Side-chain swaps in a minibinder against a Methanosarcina PKD domain-containing protein

The target is a PKD domain-containing protein from Methanosarcina.

Target sequence: MIKNAAGSNTKTIKNYITVNAAPTKPVAAFSAKPASGKVPLKVQFTDKSTGSPISWKWSFGDGRYSTVKNPAHTYSKAGKYTVSLTVKNAKGSNTKTMAGYITVSKK

Starting minibinder sequence: SFPEENYKNFSAEQLRAFFRIRREDYANGEIFRDAEDFYRFLLKLRDHVRENIPRSESEELLREIDETLRELAEEIRRERAQ

Predicted starting complex, target first:
């Protein structure tokens, strides 16, 4: 019963998912909306990572950082910004880097 | 400050892993500005664990957090005495 429920229809029932199978390290993934615009540009980043991460570290490419899972960040200067997300769980970490992901233009 | 929203639905196992990850971050000079910053984070984490995780599942984690808080308190006291 429990393994069947964890395996087929109940991915959201965390208490019944076997914890004896060691999870793998997470796989970092994210999206941004909008990815371009004029200064000042407020961007909503959304975590799309798999592997049940429990730690998020964002680099926005402008020297600023966040540990929020789904941060909003405002770019105050024109430029192209490389964004990275590092996620961790008990088994390891993974980083996704998107070079020049955000394009911010002058007004 | 560190958003409670990231961990509010974590299991006891996930909270234990999260605590250990943040302790390693502190040891490596990452995320936290100083011992007092990490101390304040741990107070919030401890309150969350006490309020949301059954004692039978959290007793060991709470002991680890409390030990770390004691070590930080000594570090903060020494820093202020300088």
């Amino acid at each position: 019963m429990i393994k069947n429920a964890a395996g087929s229809n109940t991915k959201t029932i965390k208490n019944y998912i076997t914890v004896n199978a060691a999870p793998t390290k997470p796989v970092a993934a994210f999206s941004a909306k909008p990815a371009s615009g004029k200064v000042p540009l407020k961007v909503q980043f959304t975590d799309k990572s798999t592997g049940s991460p429990i730690s998020w570290k964002w680099s926005f490419g402008d020297g600023r950082y966040s540990t929020v899972k789904n941060p909003a960040h405002t770019y105050s200067k024109a430029g192209k910004y490389t964004v990275s997300l590092t996620v961790k769980n008990a088994k390891g970490s993974n980083t996704k880097t998107m070079a020049g992901y955000i394009t911010v233009s002058k007004k | 400050s560190f958003p409670e929203e990231n961990y509010k639905n974590f299991s006891a196992e996930q909270l234990r892993a999260f605590f250990r990850i943040r302790r390693e971050d502190y040891a490596n000079g990452e995320i936290f500005r100083d011992a007092e910053d990490f101390y304040r984070f741990l107070l919030k984490l401890r309150d969350h664990v006490r309020e949301n995780i059954p004692r039978s599942e959290s007793e060991e984690l709470l002991r680890e957090i409390d030990e770390t808080l004691r070590e930080l308190a000594e570090e903060i006291r020494r820093e202020r005495a300088q």

All structures and outcomes described here come from computation, and none reflects an experimental measurement.

The first mutant, R22W, changes Arg22 in binder helix 1, which hydrogen bonds to Ser55 on a target strand. It scores far below the starting sequence. The model cannot place it reliably on the target, so its contacts are unknown, but the large, rigid indole may be hard to accommodate beside that strand.

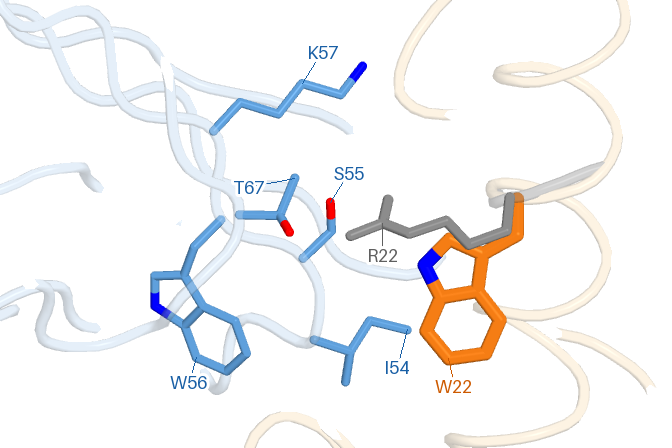
R22W is overlaid on the parent pose, with the old side chain in gray, the new one in orange and target Ile54, Ser55, Trp56, Lys57 and Thr67 in blue. Only one of the repeated predictions is pictured each time, with dashes for its possible hydrogen bonds; the discussion ignores those that don't recur across predictions.

F2Q+I21Q alters binder Phe2, a loop residue resting on target Thr67, and Ile21 of helix 1, which lies against target Ile54, Lys88 and Asn89. Predicted binding is reduced, and no dependable complex emerges. Both swaps replace a hydrophobic contact with a polar amide, and either could be responsible.

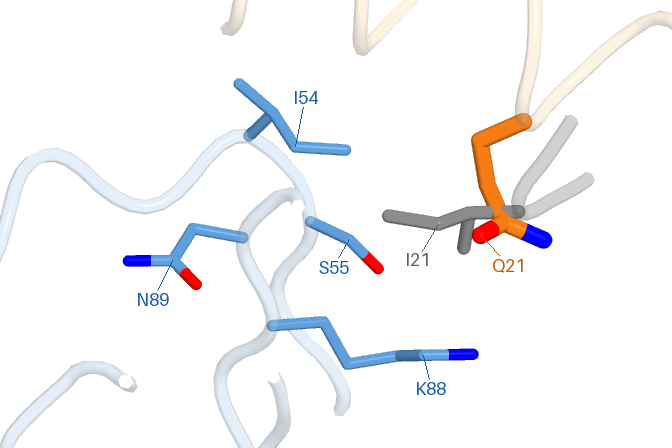
I21Q is shown with target Ile54, Ser55, Lys88 and Asn89.

In Q14N+F18M, both swaps fall on helix 1 residues that contact target Ile54. This mutant scores about level with the parent sequence and is not carried forward. Binder Asn14 still meets Ile54, Met18 only grazes it, and binder Ala17 loses its contact with target Ala90. Somewhat lighter packing appears tolerable here.

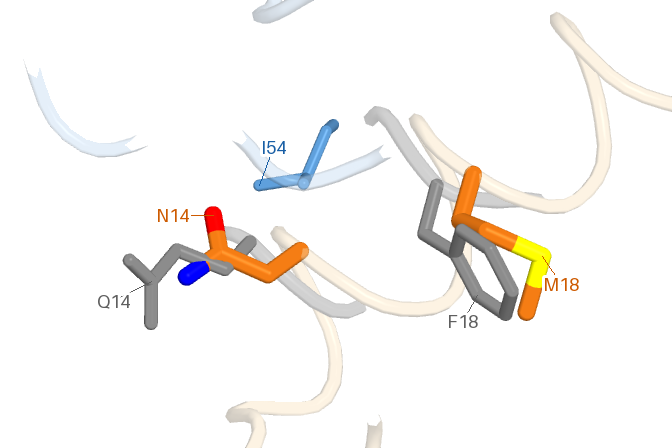
Q14N+F18M is shown beside target Ile54.

I31Y replaces a binder loop isoleucine that sits against target Lys57 and Thr67. The mutant scores below the parent sequence, and its placement is uncertain. A compact aliphatic side chain may fit between these residues more easily than a long phenolic one.

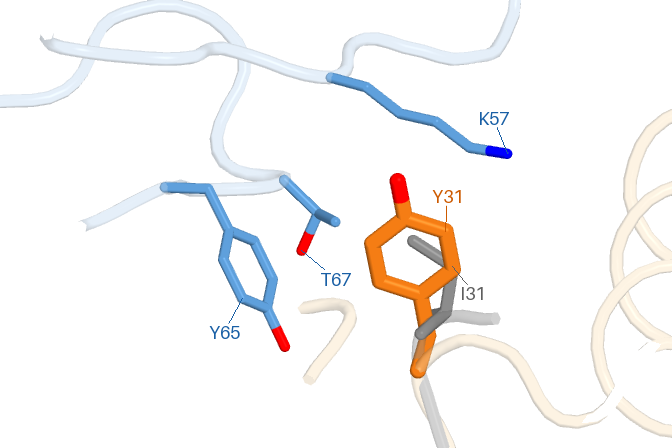
I31Y is drawn with target Lys57, Tyr65 and Thr67.

E13L+I21D pairs a swap at binder Glu13, a helix 1 residue with no persistent target contact, with another at Ile21, the neighbor of target Ile54, Lys88 and Asn89. Predicted binding is greatly reduced, with no reliable bound arrangement. The cost of burying a carboxylate beside Ile54 is a plausible cause, although the two swaps are not separated.

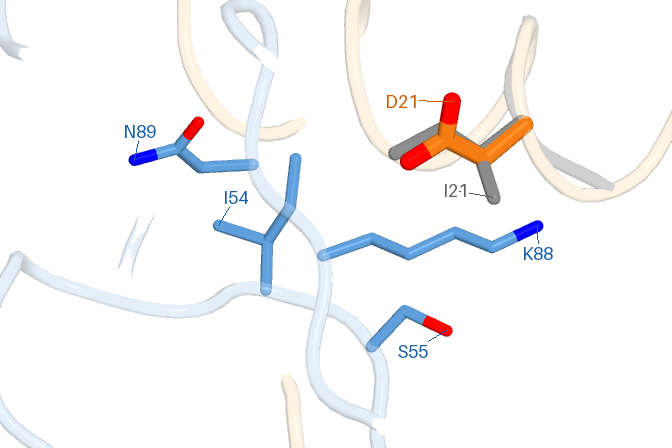
I21D is overlaid on the parent pose near target Ile54, Ser55, Lys88 and Asn89.

I21A, on its own, shortens the same binder side chain where it spans target Ile54, Lys88 and Asn89. It scores far below the parent sequence and yields no trustworthy complex. Alanine suits a helix and adds no charge, so the loss probably reflects missing hydrophobic bulk. That reading also fits the mutants carrying glutamine or aspartate here.

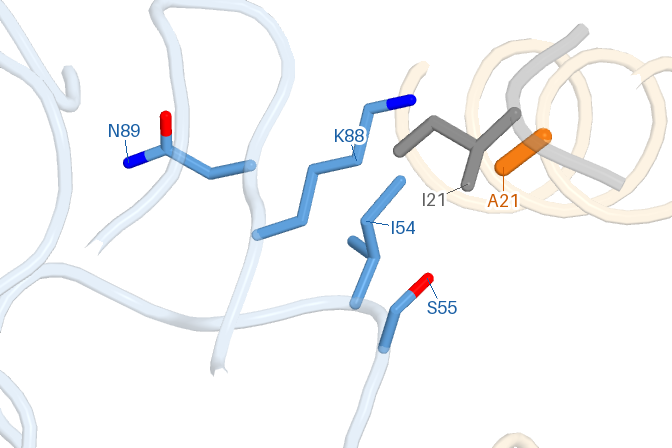
I21A appears with target Ile54, Ser55, Lys88 and Asn89.

E13K+A17S reverses the charge of binder Glu13, which has no regular partner on the target, and adds a hydroxyl to Ala17, which touches target Ala90 from helix 1. Predicted binding is essentially unchanged, and the parent sequence stays. Ser17 keeps the Ala90 contact and Lys13 gains none, suggesting that both positions allow some variation.

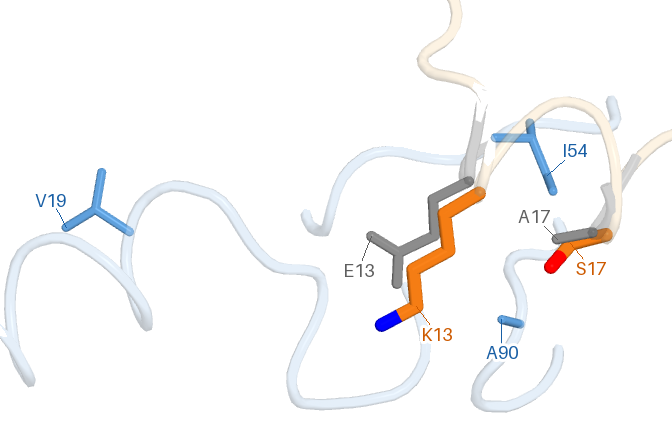
E13K+A17S is shown with target Val19, Ile54 and Ala90.

R22L puts leucine in place of the helix 1 arginine that hydrogen bonds to target Ser55. It scores above the starting design and becomes the parent sequence. Leu22 makes no lasting target contact, so the hydrogen bond appears dispensable and direct contacts do not explain the gain. Leucine may support the helix and remove a positive charge near target Lys57 without the bulk of tryptophan.

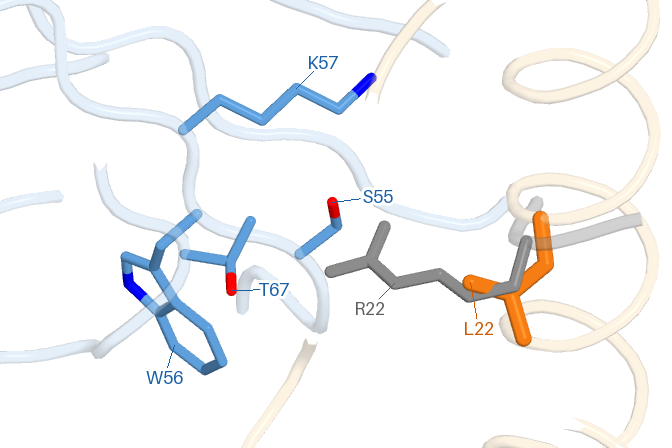
R22L is drawn near target Ser55, Trp56, Lys57 and Thr67.

F2H, made on the Leu22 background, changes the binder loop ring that rests on target Thr67. Predicted binding is reduced, and the swap is set aside. His2 only brushes Thr67, binder Pro3 shifts from target Val68 to Thr67, and binder Ile21 trades target Asn89 for Ser55. In this background, the smaller, more polar ring seems to alter how the binder is seated.

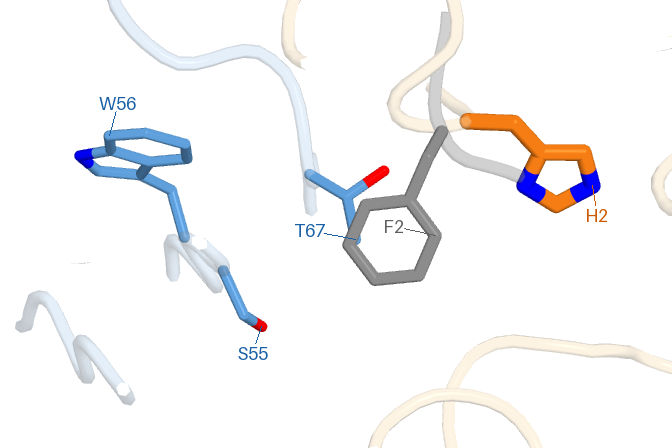
F2H is shown with target Ser55, Trp56 and Thr67.

E51K reverses a charge in binder helix 2, where Glu51 has no consistent contact with the target. The mutant scores about the same as the parent sequence, which is retained. Lys51 likewise stays off the interface, which probably accounts for the lack of effect.

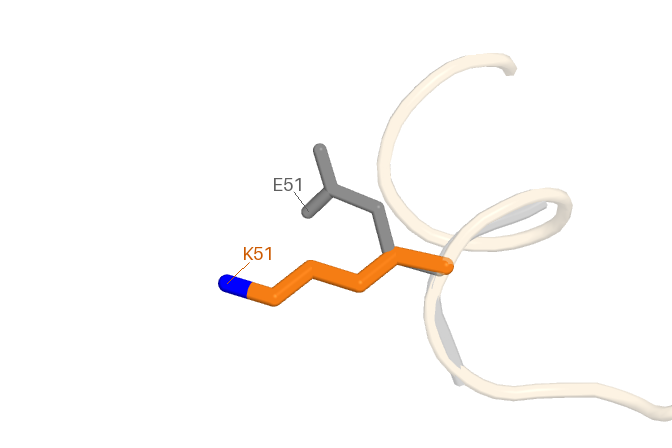
E51K is shown with no target residue close enough to draw.

N6D+E30P changes two binder loop residues. Asn6 lies against target Trp56 and hydrogen bonds to the backbone of Thr67 and Lys69, while Glu30 only skims target Lys57 and Lys88 in this parent sequence. Predicted binding is sharply reduced, and the complex is poorly defined. Aspartate lacks the amide that can donate hydrogen bonds to backbone carbonyls, and proline may distort its loop, so either swap could contribute.

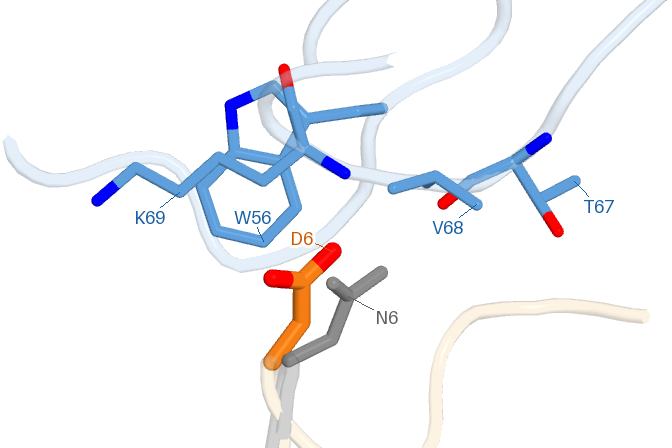
N6D is overlaid on the parent pose with target Trp56, Thr67, Val68 and Lys69.

D25N neutralizes binder Asp25 in helix 1, which forms a salt bridge with target Lys88. The result scores far below the parent sequence. Asn25 holds no stable target contact, and binder Ile21 moves from target Asn89 to Ser55. Because asparagine is nearly the same size as aspartate, the negative charge is probably what this site requires.

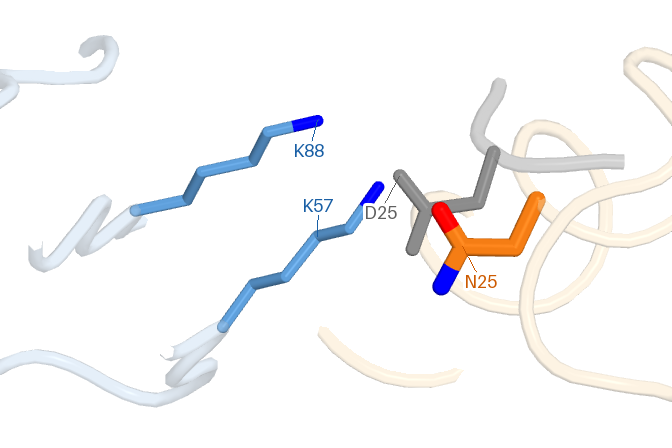
D25N appears beside target Lys57 and Lys88.

F41M+E51K combines two swaps in binder helix 2, where neither Phe41 nor Glu51 regularly touches the target. Predicted binding is improved, and both swaps join R22L in the parent sequence. The new residues also stay off the interface, so contacts offer no explanation. Since E51K alone is neutral, Met41 is the likely source, alone or together with Lys51, perhaps through altered packing within the binder.

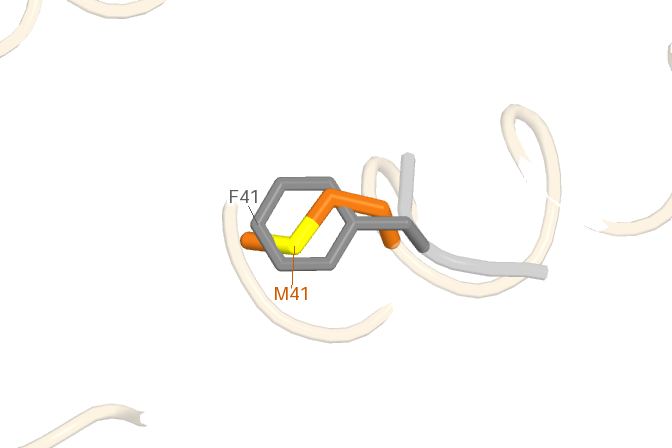
F41M is shown with no target residue within drawing range.

F2H is next applied to this parent sequence, in which binder Phe2 contacts both Ser55 and Thr67 of the target. The mutant scores above the parent sequence and replaces it. His2 now sits against Thr67, which it only brushed in the earlier background. The helix 2 swaps are the only sequence difference between the two tests, so they may subtly change how the loop meets the target.

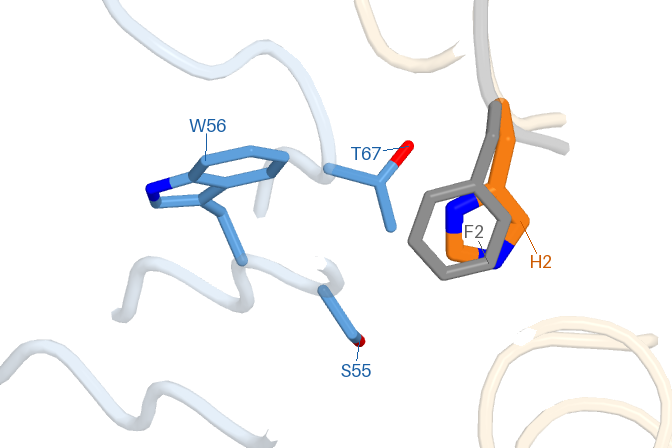
F2H is drawn alongside target Ser55, Trp56 and Thr67.

A17D introduces a carboxylate at the helix 1 alanine that touches target Ala90. Predicted binding is about the same, and the parent sequence keeps alanine. Asp17 maintains the Ala90 contact, as serine did, which suggests a site exposed enough for polar groups to stay solvated.

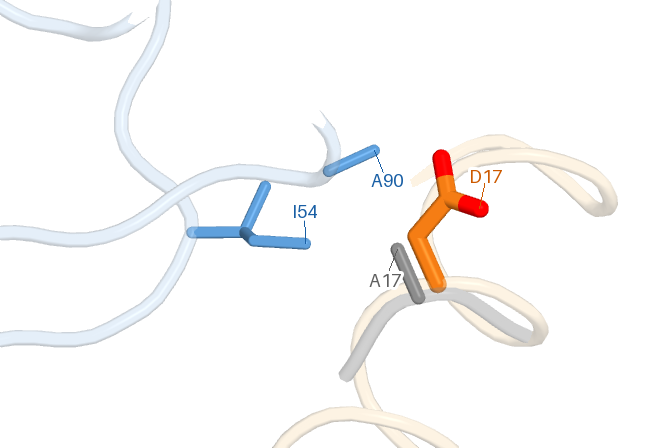
A17D is shown with target Ile54 and Ala90.

H2Y+Q14W enlarges binder His2, which rests on target Thr67, and Gln14, which rests on target Ile54. This mutant scores far below the parent sequence. Tyr2 keeps the Thr67 contact and hydrogen bonds to target Ser55, and Trp14 reaches target Ala22, Ser52 and Ile54, but binder Phe10 separates from target Trp56. One or both large rings may gain peripheral contacts at the expense of more valuable central packing.

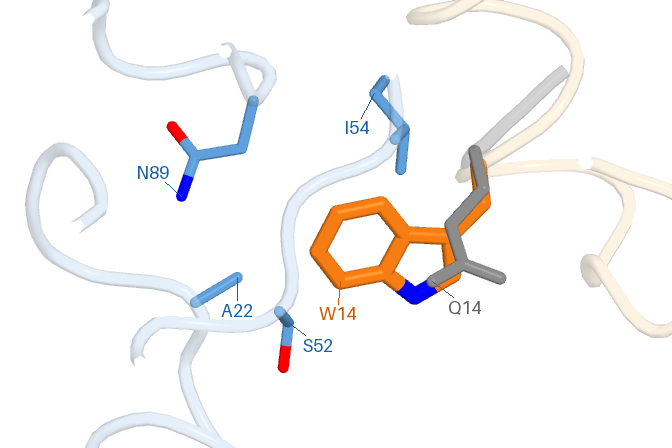
Q14W appears with target Ala22, Ser52, Ile54 and Asn89.

F10D+F18M replaces binder Phe10, a loop residue covering target Ile54 and Trp56, and Phe18, which meets Ile54 from helix 1. Predicted binding is greatly reduced, and the binder cannot be positioned with confidence. F18M is tolerated alongside Q14N in the starting background, so a charge facing the hydrophobic patch at position 10 is the likelier cause, though this pair does not isolate it.

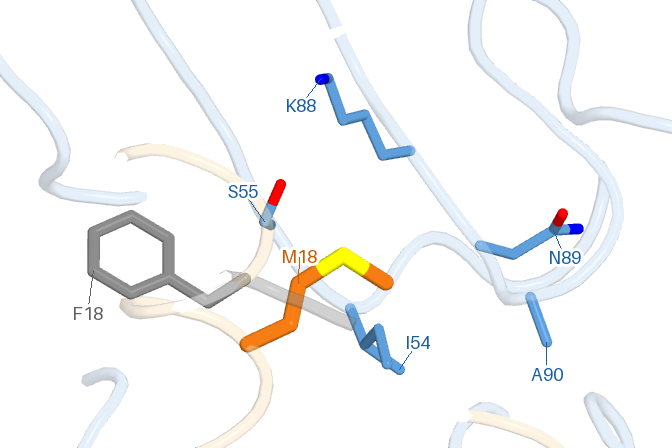
F18M is drawn with target Ile54, Ser55, Lys88, Asn89 and Ala90.

Q14G+E30H changes binder Gln14, which contacts target Ile54, and Glu30, which forms a salt bridge with target Lys57 in the current parent sequence. The pair scores far below that sequence and gives no well-defined complex. Glycine removes the side chain and may loosen helix 1, while histidine gives up the negative charge. Their contributions cannot be told apart.

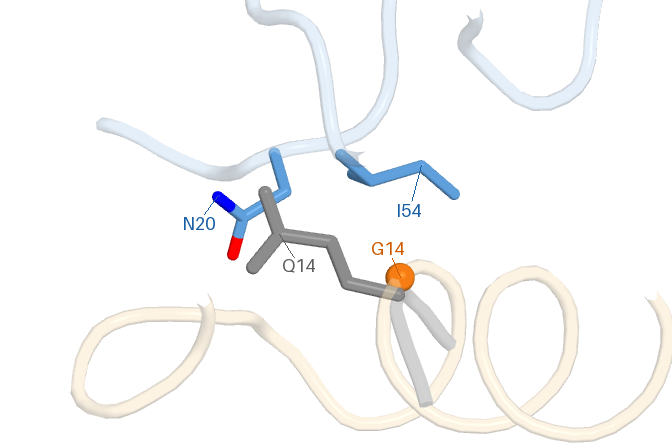
Q14G is shown near target Asn20 and Ile54.

F10E changes only the binder loop phenylalanine that lies across target Ile54 and Trp56. Predicted binding is strongly reduced, and the bound geometry is unresolved. Together with the Asp10 mutant, this suggests that a carboxylate cannot stand in for an aromatic ring on this nonpolar surface.

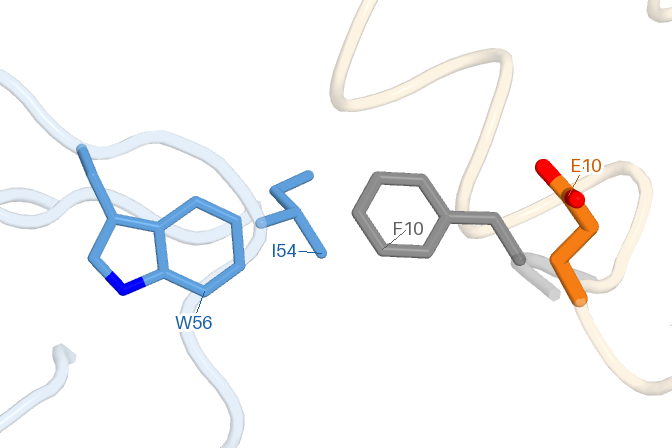
F10E is overlaid on the parent pose beside target Ile54 and Trp56.

The best design overall carries F2H+R22L+F41M+E51K. It scores far above the starting sequence, and its interface is predicted with confidence.

Final sequence: SHPEENYKNFSAEQLRAFFRILREDYANGEIFRDAEDFYRMLLKLRDHVRKNIPRSESEELLREIDETLRELAEEIRRERAQ

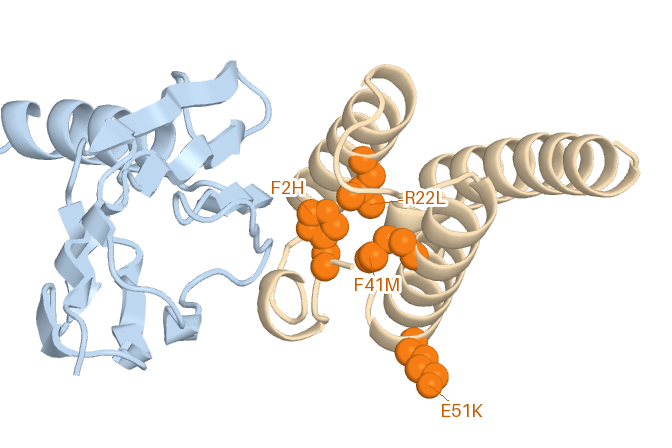
The final complex is shown with the target in pale blue, the binder in pale orange and the side chains that differ from the start as orange spheres.

The predictions favor a binder that covers target Ile54 and Trp56 with hydrophobic side chains and offers acidic partners to the nearby lysines. Single swaps give the clearest support to binder Phe10 over Ile54 and Trp56, Ile21 against Ile54, Lys88 and Asn89, and Asp25 paired with Lys88. Binder Ile31 is also preferred to tyrosine against target Lys57 and Thr67. The amide of binder Asn6, bonded to the backbone of target Thr67 and Lys69, and the salt bridge from binder Glu30 to target Lys57 look worth keeping, although both are changed only in double mutants.

At the binder's N terminus, the modelled Ser1 forms a backbone hydrogen bond with target Thr67, His2 rests on the same residue and Pro3 meets target Val68. Histidine is favored there only once Met41 and Lys51 are present, and leucine is favored at position 22, so residues without direct contacts also deserve attention. Binder positions 13 and 17 accept the polar swaps tested, and positions 14 and 18 tolerate a conservative pair of swaps beside target Ile54. The predictions disfavor acidic residues at position 10, small or polar ones at 21, loss of the charge at 25 and tryptophan at 22. They also disfavor enlarging positions 2 and 14 together, even though doing so creates new contacts.